The starting design is an antibody Fv modelled against a thioredoxin family protein from Bacteroidota. Every structure here is a model, and every outcome is computed rather than measured.

Target: MEFLTNKNFDQKVLHNEKPVLVEIMTSSCPNCAAFDPIYKATEQANAEKADFFQLNAEDYLSIAKRYKVFGVPTLLYFRHGILVKKKSGIQSQEKMEKSISLIIGFSPEEAAAHEHKSLIQKLFGK

Starting design: VH: EVQLAESGGGLVQPGGSLRLSCAASGFTLDDDFMHWVRQVTGNGLEWVSTIVGEEDTRYSDSVKGRFTVSRENAKNALFLQINGLRAGDTAVYYCARDNDDDSTSLGLWGRGTLVTVSS VL: DIQMTQSPSSLSASLGDRVTITCRASQTIRNFLNWYQQKPGKAPKLLIYGASSLEIGVPSRFSGSGSGTDFTLTISSLQPEDFATYYCQQSYFFTPWTFGQGTRLEIK

Predicted starting complex, target first:
Amino acid sequence: MEFLTNKNFDQKVLHNEKPVLVEIMTSSCPNCAAFDPIYKATEQANAEKADFFQLNAEDYLSIAKRYKVFGVPTLLYFRHGILVKKKSGIQSQEKMEKSISLIIGFSPEEAAAHEHKSLIQKLFGK
Amino acid sequence: EVQLAESGGGLVQPGGSLRLSCAASGFTLDDDFMHWVRQVTGNGLEWVSTIVGEEDTRYSDSVKGRFTVSRENAKNALFLQINGLRAGDTAVYYCARDNDDDSTSLGLWGRGTLVTVSS
Amino acid sequence: DIQMTQSPSSLSASLGDRVTITCRASQTIRNFLNWYQQKPGKAPKLLIYGASSLEIGVPSRFSGSGSGTDFTLTISSLQPEDFATYYCQQSYFFTPWTFGQGTRLEIK
């Protein structure tokens, strides 16, 4: 499982042609430790369909805050470089796999239509 | 000039309610991390609540179930509904903006609004 | 909750003195520690973030140090405008944030 940094985030996540999952976590988080085996098993089962990463918010809090993450673990889903889904807490392998199946079929236009936006962005357009 | 301004404080009886407001000027509130912090006489500063985005709220244990933070973008304002007030809730209430950096510091504060719970 | 203990609760000092205020966390908070200054009738003002980084506009006589559980705010040469109450605050991730009880710095 590869960890993201401020130096590799853009290439690994924003410029990736596959669906991307990013777990926002910390090293001192009990729920993150409980989620770890589920996330790794889901990566192993879906490696051809999506890329899976972790980001330690203790090291890169500004990236976590860019995506409005306040709790850990939080799972971010990207398609065509666009954040299309954000889920807080432990996620089952089944839930992750359903989400991957949905977003793998997105065109860039469909990903843009599903962008996870702030209320301000929704009120003032796309 | 970038400012936050609290209002809605006042004198209230035990068990009463108030709605505190925090108006932003010189910038537009968005989905940033916004906080309420209070200063209880003799006890210093206490974090009260945080709101992130549209739905993510956190509360200190001392106010959980009684206080509700919300954001109204049309008014460019943050609100704190404070219910079931007790003598221990007497404080100056501040709103503050998170610096949105790796250290989660509070770089912009309002001037505060006083809530006094009689008895 | 992570408890923050400041020392001393108050101190008296003269202009030009070097002043040191300490803050201890009940568990490691790495470098997620901020310092604030508050004058009577005013809101707190951020001085130091991330244990040691100076906020924009804060004089260089202020410095912060420490990591883990033990932190220090230092004023290298006390000026008249520095008489205030100082608070530390932990901002460790995704826990309730807590402040120290404050240190009142008074003119001797």
């Amino acid at each position: 499982m590869e960890f993201l940094t401020n130096k590799n985030f853009d290439q690994k996540v924003l410029h990736n042609e596959k669906p991307v999952l990013v777990e926002i976590m910390t090293s001192s988080c009990p729920n993150c430790a409980a989620f770890d085996p589920i996330y790794k098993a889901t990566e192993q089962a879906n490696a051809e369909k999506a890329d899976f990463f972790q980001l330690n918010a203790e090291d890169y809090l500004s990236i976590a805050k860019r995506y409005k993450v306040f709790g850990v673990p939080t799972l971010l889903y990207f398609r065509h470089g666009i954040l299309v889904k954000k889920k807080s807490g432990i996620q089952s392998q089944e839930k992750m796999e359903k989400s991957i199946s949905l977003i793998i079929g997105f065109s860039p236009e469909e990903a843009a239509a599903h962008e996870h936006k702030s209320l301000i962005q929704k009120l003032f357009g796309k | 000039e970038v400012q936050l301004a609290e209002s809605g404080g006042g004198l209230v009886q035990p068990g009463g309610s108030l709605r505190l407001s925090c108006a932003a000027s010189g910038f537009t509130l968005d989905d940033d991390f916004m906080h309420w912090v209070r200063q209880v006489t003799g006890n210093g500063l206490e974090w009260v609540s945080t709101i992130v985005g549209e739905e993510d709220t956190r509360y200190s244990d001392s106010v959980k179930g009684r206080f509700t933070v919300s954001r109204e973008n049309a008014k460019n304002a943050l609100f704190l509904q404070i219910n079931g007030l007790r003598a221990g809730d007497t404080a100056v209430y501040y709103c503050a903006r998170d610096n949105d950096d790796d250290s989660t510091s509070l770089g912009l504060w309002g001037r505060g609004t006083l809530v006094t719970v009689s008895s | 909750d992570i408890q923050m203990t400041q020392s001393p609760s108050s101190l008296s000092a003269s202009l030009g003195d070097r002043v040191t205020i300490t803050c201890r966390a009940s568990q490691t908070i790495r470098n997620f520690l901020n310092w604030y200054q508050q004058k009577p009738g005013k809101a707190p003002k951020l001085l130091i973030y991330g244990a040691s980084s100076l906020e924009i506009g804060v004089p260089s006589r202020f410095s912060g140090s420490g990591s883990g559980t033990d932190f220090t705010l230092t004023i290298s040469s006390l000026q008249p405008e520095d008489f205030a109450t100082y608070y530390c605050q932990q901002s460790y991730f995704f826990t309730p944030w807590t402040f120290g009880q404050g240190t009142r710095l008074e003119i001797k």

H: and L: mark the binder's heavy and light chains, each numbered sequentially, and unprefixed residues are the target's. The heavy chain surrounds F70, and its CDR-H3 aspartates meet the helix carrying L61, S62 and K65. The light chain covers the acidic loop at E58 and D59.

## Mutant 1

H:F33 lies against K65, K68 and F70, H:D56 grazes K68, and L:F93 covers T26, A57, E58 and L61. True or false: H:F33L/H:D56S/L:F93Y barely changes predicted binding.

False; it deteriorates sharply, and no reliable pose emerges. Leucine may cover too little of the target where the H:F33 ring sat.

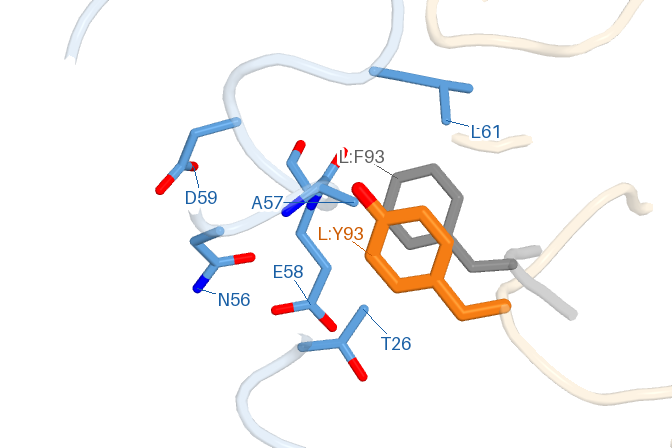
L:F93Y near A57, E58 and L61, overlaid on the earlier pose, with the old side chain gray, the new orange and target residues blue. These views use one predicted model apiece and draw its polar contacts as dashes; a bond that most other predictions lack is treated as absent in the text.

## Mutant 2

H:E54 brushes S118 and L119. H:D100 grazes K65, to which the H:D101 backbone hydrogen-bonds. Does H:E54P/H:D100A/H:D101G improve or worsen predicted binding?

It worsens it, leaving the pose uncertain. Proline restricts the backbone and might distort CDR-H2.

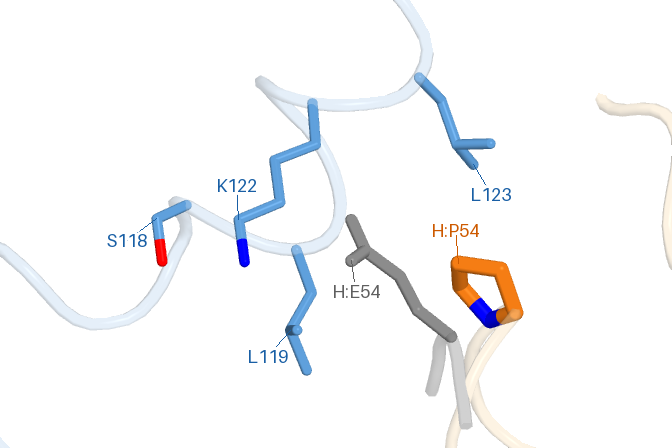
H:E54P near S118 and L119.

## Mutant 3

H:T50 and H:R58 both flank F70. Is H:T50Y/H:R58L predicted to out-bind the running best?

No, it falls far short, without a dependable pose. A tyrosine may crowd the space F70 occupies.

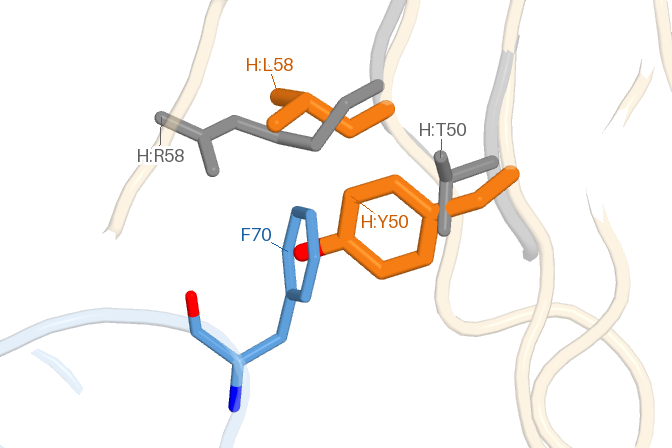
H:T50Y/H:R58L around F70, overlaid on the earlier pose.

## Mutant 4

H:T50 touches F70, while L:F32 rests against E58 and L:Y92 hydrogen-bonds to it. Sort H:T50L/L:F32Y/L:Y92H by predicted binding: stronger, weaker or unchanged.

Much weaker, and the model cannot place it reliably. Both mutants enlarging H:T50 fare badly, hinting at limited room beside F70.

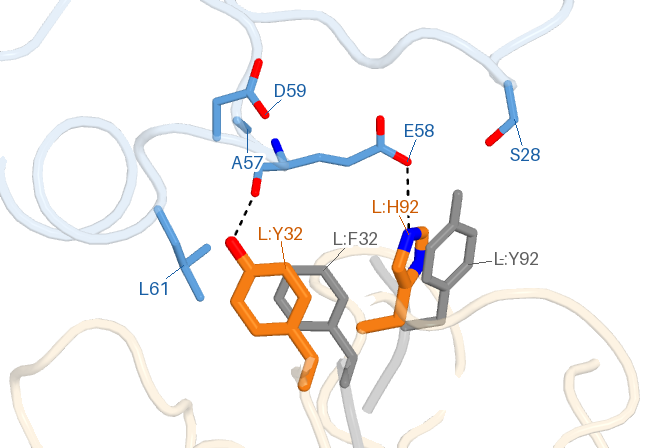
L:F32Y/L:Y92H near E58.

## Mutant 5

H:L29 and H:D30 make no lasting contact, and H:S103 skims L61. True or false: H:L29D/H:D30E/H:S103W leaves predicted binding much the same.

False; it drops steeply, with no settled pose. Contacts explain little here, though a charge replacing the typically buried H:L29 could unsettle CDR-H1.

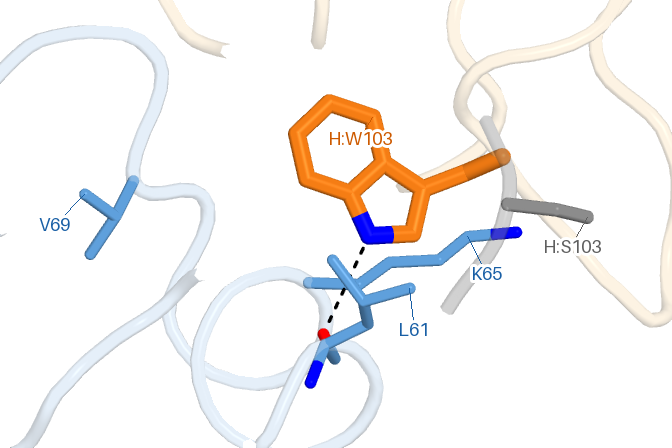
H:S103W near L61, K65 and V69.

## Mutant 6

H:F33 touches K65, K68 and F70, H:D102 hydrogen-bonds to L61 and S62, and L:R30 forms salt bridges with E58 and D59. Can you tell whether H:F33Y/H:D102G/L:R30N helps or hurts predicted binding?

It hurts badly, and the pose is unresolved. Removing polar anchors from both chains is a plausible cause.

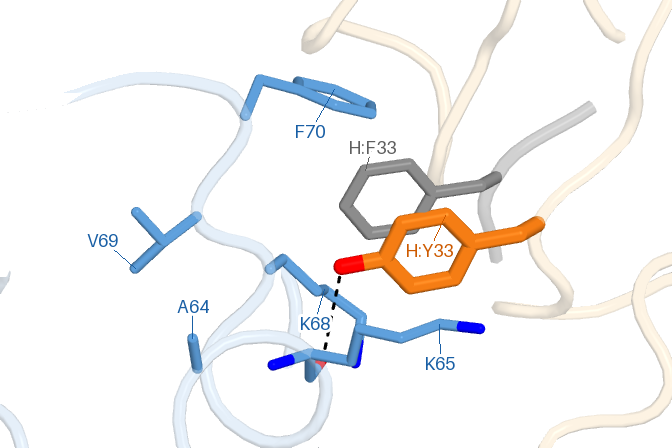
H:F33Y near K65, K68 and F70.

## Mutant 7

The H:D101 backbone bonds to K65, and L:F94 nestles against A57, F70, G71 and V72. Can H:D101E/L:F94M beat the running best in the model?

No, it trails far behind, with no trustworthy pose. Flexible methionine may fit this patch less well than a flat ring.

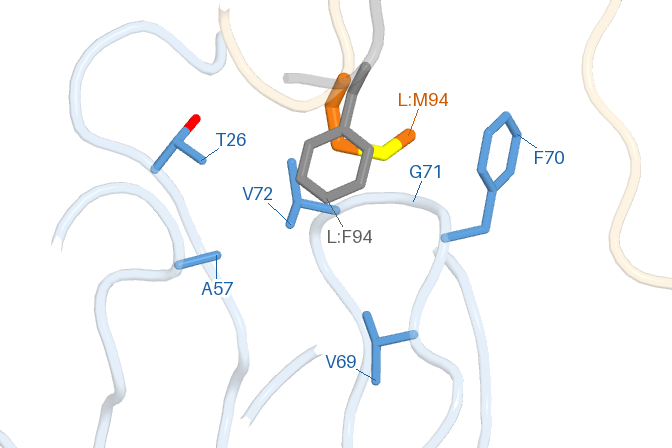
L:F94M near A57, F70, G71 and V72.

## Mutant 8

H:D32 grazes K68, while L:F93 and L:F94 span the surface from T26 to F70. Is H:D32G/L:F93Y/L:F94Y a stronger, weaker or equal predicted binder?

Far weaker, again without a clear pose. The added hydroxyls may be awkward to bury against this partly nonpolar surface.

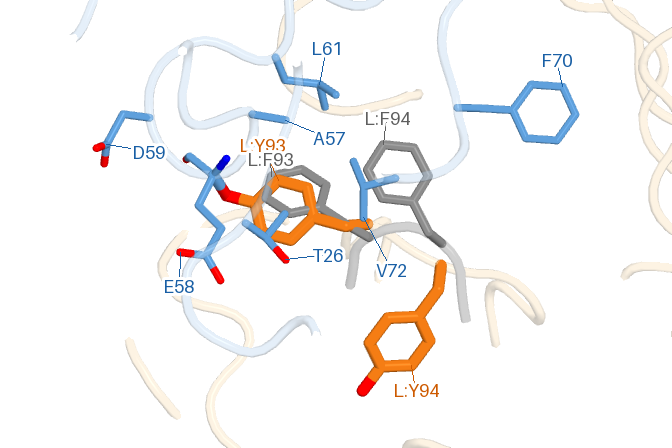
L:F93Y/L:F94Y near A57, L61 and F70.

## Mutant 9

H:N99 and H:D100 only brush K65, while the H:D101 backbone bonds to it. True or false: H:N99T/H:D100R/H:D101Q has little effect on predicted binding.

False; it improves, and this mutant becomes the running best. The backbone bond to K65 shifts to H:R100. H:F33 gains contact with V69 and H:T104 with L61, though H:D102 loses its bonds to S62. Thinning the run of aspartates may ease repulsion within the loop and let it settle differently.

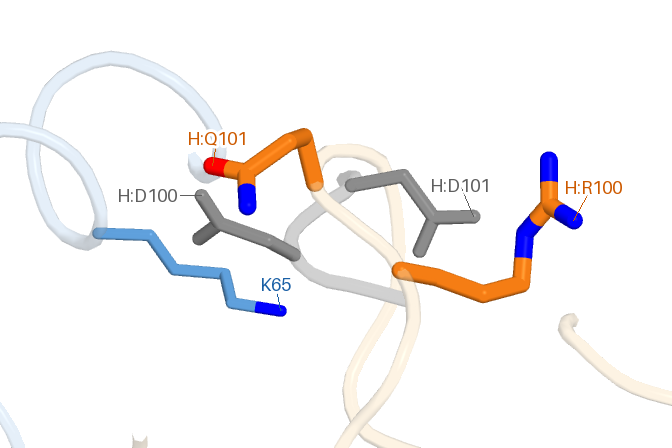
H:D100R/H:D101Q near K65.

## Mutant 10

H:D56 now touches F70 and pairs with K86. L:F32 meets E58, and L:F93 covers T26, A57 and E58. Does H:D56W/L:F32V/L:F93N raise or lower predicted binding?

It lowers it greatly, and no firm pose remains. Giving up a salt bridge and the cover over E58 probably costs too much.

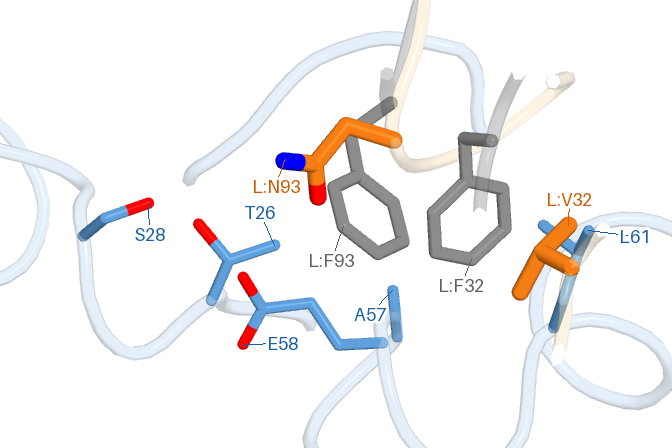
L:F32V/L:F93N near T26, A57 and E58.

## Mutant 11

The H:S103 backbone bonds to K65, and L:Y92 hydrogen-bonds to S28 and E58. Is H:S103Q/L:Y92I expected to out-bind the running best?

No, it roughly ties and is not kept. H:Q103 retains the backbone bond, which needs no particular side chain. L:I92 only grazes E58 and H:T104 leaves L61, suggesting that the tyrosine's bonds are dispensable here.

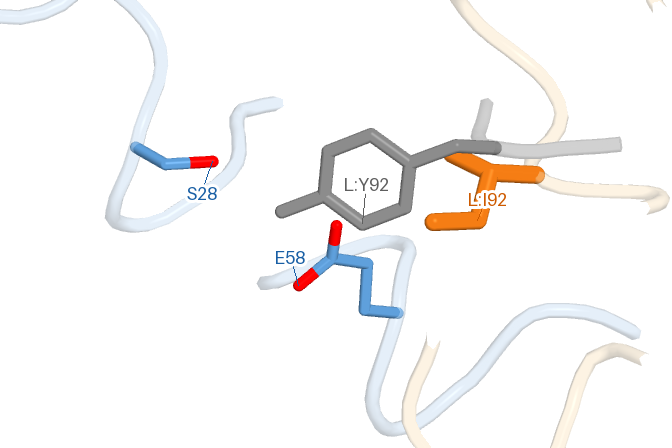
L:Y92I near S28 and E58.

## Mutant 12

H:D98 forms a salt bridge with K65, L:R30 pairs with E58 and D59, and L:F94 touches V69 and F70. Sort H:D98T/L:R30K/L:F94I by predicted binding: stronger, weaker or unchanged.

Weaker. H:T98 merely brushes K65, L:K30 keeps E58 but loses D59, and L:I94 lies against C29 instead. Lost charge pairing and lost contact with F70 probably both matter.

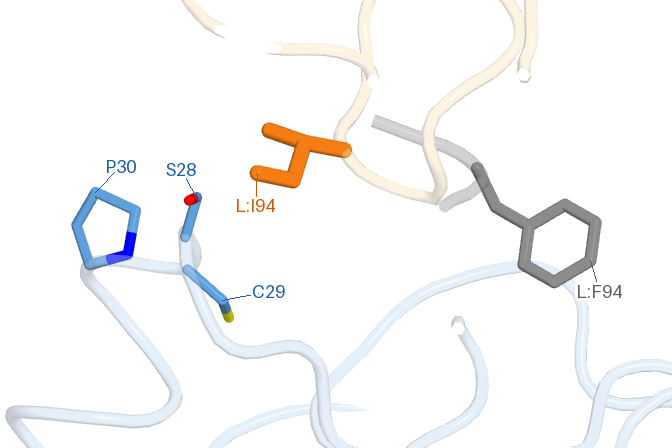
L:F94I near S28, C29 and P30, with the old binder overlaid on the new pose.

## Mutant 13

H:G53 skims S118, L:F32 meets E58, and L:F93 covers T26, A57 and E58. True or false: H:G53K/L:F32L/L:F93L hardly alters predicted binding.

False; it falls sharply. H:K53 grazes H116 and Q121, and neighboring H:E54 loses its hold on L119. L:L32 leaves the target and L:L93 loses A57. Every mutant replacing L:F32 fares badly, suggesting that phenylalanine suits E58's flank, although none changes it alone.

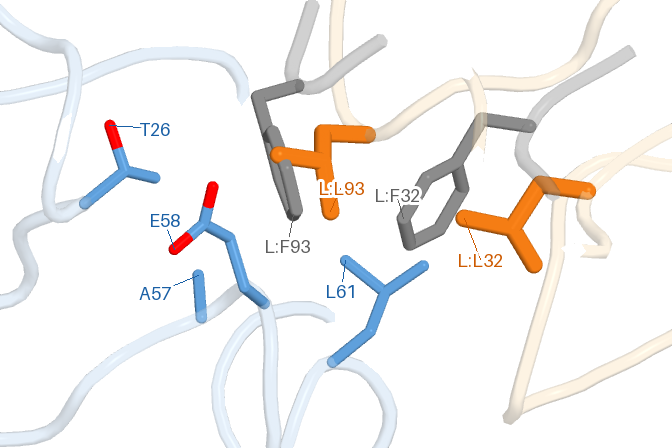
L:F32L/L:F93L near T26, A57 and E58.

## Mutant 14

H:T104 rests on L61, and L:F93 on T26, A57 and E58. Does H:T104S/L:F93V improve or worsen predicted binding?

It improves it, and both edits carry forward. H:S104 only brushes L61 and K65, while L:V93 touches A57, E58 and L61, and L:F94 reaches A57. Some polar contacts lapse, including the L:R30 salt bridge to E58. Compact, nonpolar valine may seat the loop better than tyrosine, asparagine or leucine, but H:S104 could also contribute.

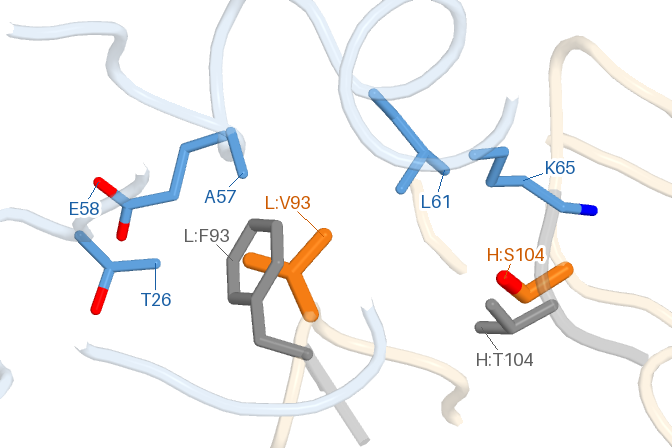
H:T104S/L:F93V near A57, E58, L61 and K65.

## Mutant 15

H:D32 has no lasting contact, H:F33 meets K65, K68 and F70, and H:Q101 skims S62 and K65. Can H:D32Y/H:F33W/H:Q101G out-bind the running best in the model?

Yes, and it takes over. H:Y32 stays off the target, H:W33 lies against K65 and F70, and the H:G101 backbone bonds to S62 and K65. H:D30 gains a salt bridge with K68, H:T99 replaces H:R100 in bonding to K65, and H:D102 reaches Y60. Glycine may let the loop hug the helix, though its presence in mutant 2 shows that it is not sufficient.

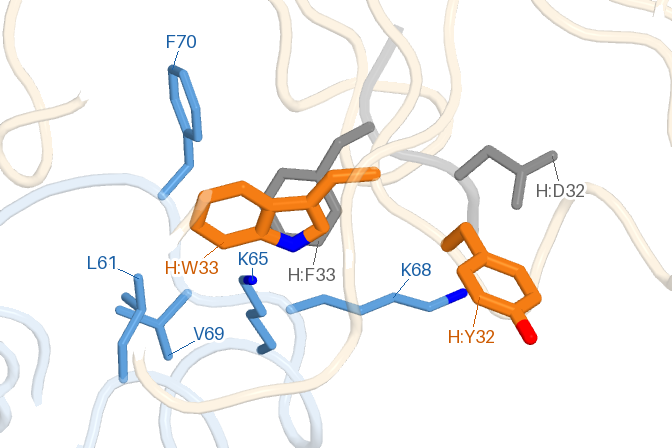
H:D32Y/H:F33W near K65, K68 and F70.

## Mutant 16

H:E54 touches I120, while L:N31 and L:P96 make no lasting contact. Is H:E54P/L:N31K/L:P96L a stronger, weaker or equal predicted binder?

Weaker, so it is set aside. H:P54 touches S118 and I120, and the other two remain off the target. The contacts do not explain the loss, but exchanging prolines may alter loop shapes.

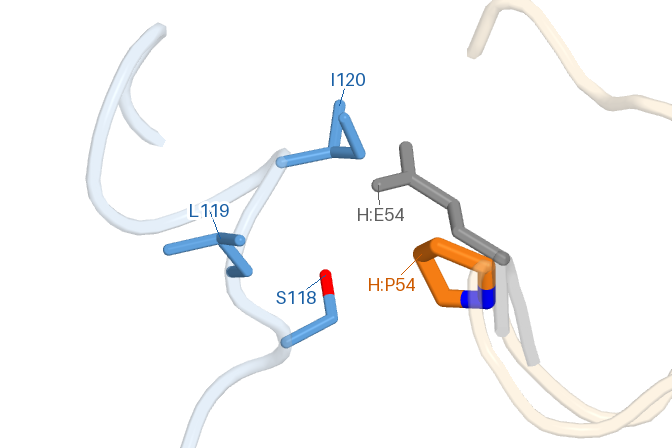
H:E54P near S118, L119 and I120.

## Mutant 17

H:D30 pairs with K68, the H:G101 backbone bonds to S62 and K65, and H:D102 bonds to L61 and S62. True or false: H:D30R/H:G101T/H:D102E changes predicted binding very little.

False; it deteriorates greatly. H:E102 keeps its bonds, but H:R30 loses K68, and both H:T101 and H:S103 lack the earlier backbone bonds. Charge reversal and a loop displaced by branched threonine are likely causes.

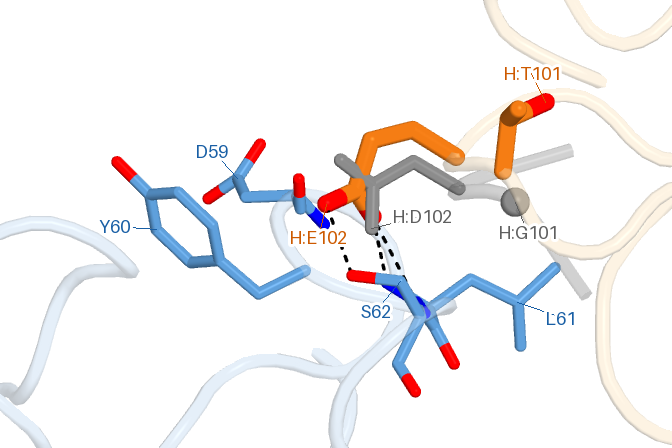
H:G101T/H:D102E near Y60, L61 and S62.

## What the target wants

The overall best is mutant 15, with a confidently modelled interface and predicted binding far better than the start. It carries H:D32Y/H:F33W/H:N99T/H:D100R/H:D101G/H:T104S/L:F93V.

Final design: VH: EVQLAESGGGLVQPGGSLRLSCAASGFTLDDYWMHWVRQVTGNGLEWVSTIVGEEDTRYSDSVKGRFTVSRENAKNALFLQINGLRAGDTAVYYCARDTRGDSSSLGLWGRGTLVTVSS VL: DIQMTQSPSSLSASLGDRVTITCRASQTIRNFLNWYQQKPGKAPKLLIYGASSLEIGVPSRFSGSGSGTDFTLTISSLQPEDFATYYCQQSYVFTPWTFGQGTRLEIK

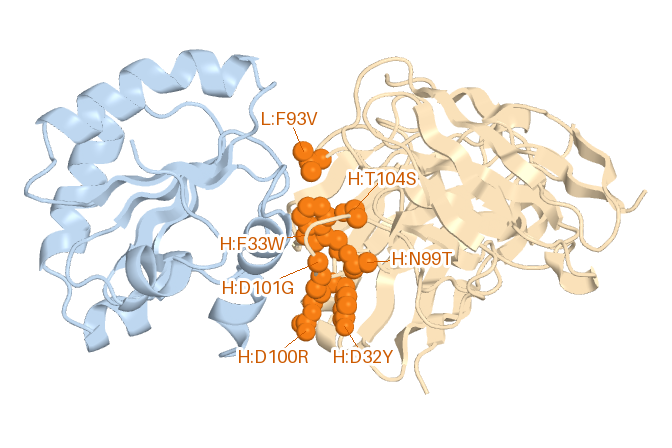
The final complex, with the target pale blue, the binder pale orange and changed side chains as orange spheres.

The predictions favor enclosing F70 with aromatics at H:33 (tryptophan) and L:94 (phenylalanine), supported by H:T50, H:V52 and H:R58. They favor complementary charges: H:D98 for K65, H:D30 for K68, and L:R30 for E58 and D59. Along the helix, they favor H:D102 bonding to L61 and S62, glycine at H:101, and small polar residues at H:99 and H:104 that bond to K65. Around E58 and L61, they favor phenylalanine at L:32 and valine at L:93, while L:92 appears more tolerant.

They disfavor enlarging H:T50, putting proline at H:54 or tyrosine at L:93, replacing L:F32 or L:F94, and breaking the charge pairs to K65, K68 and D59. Since every mutant combines edits, each single-position preference remains an inference.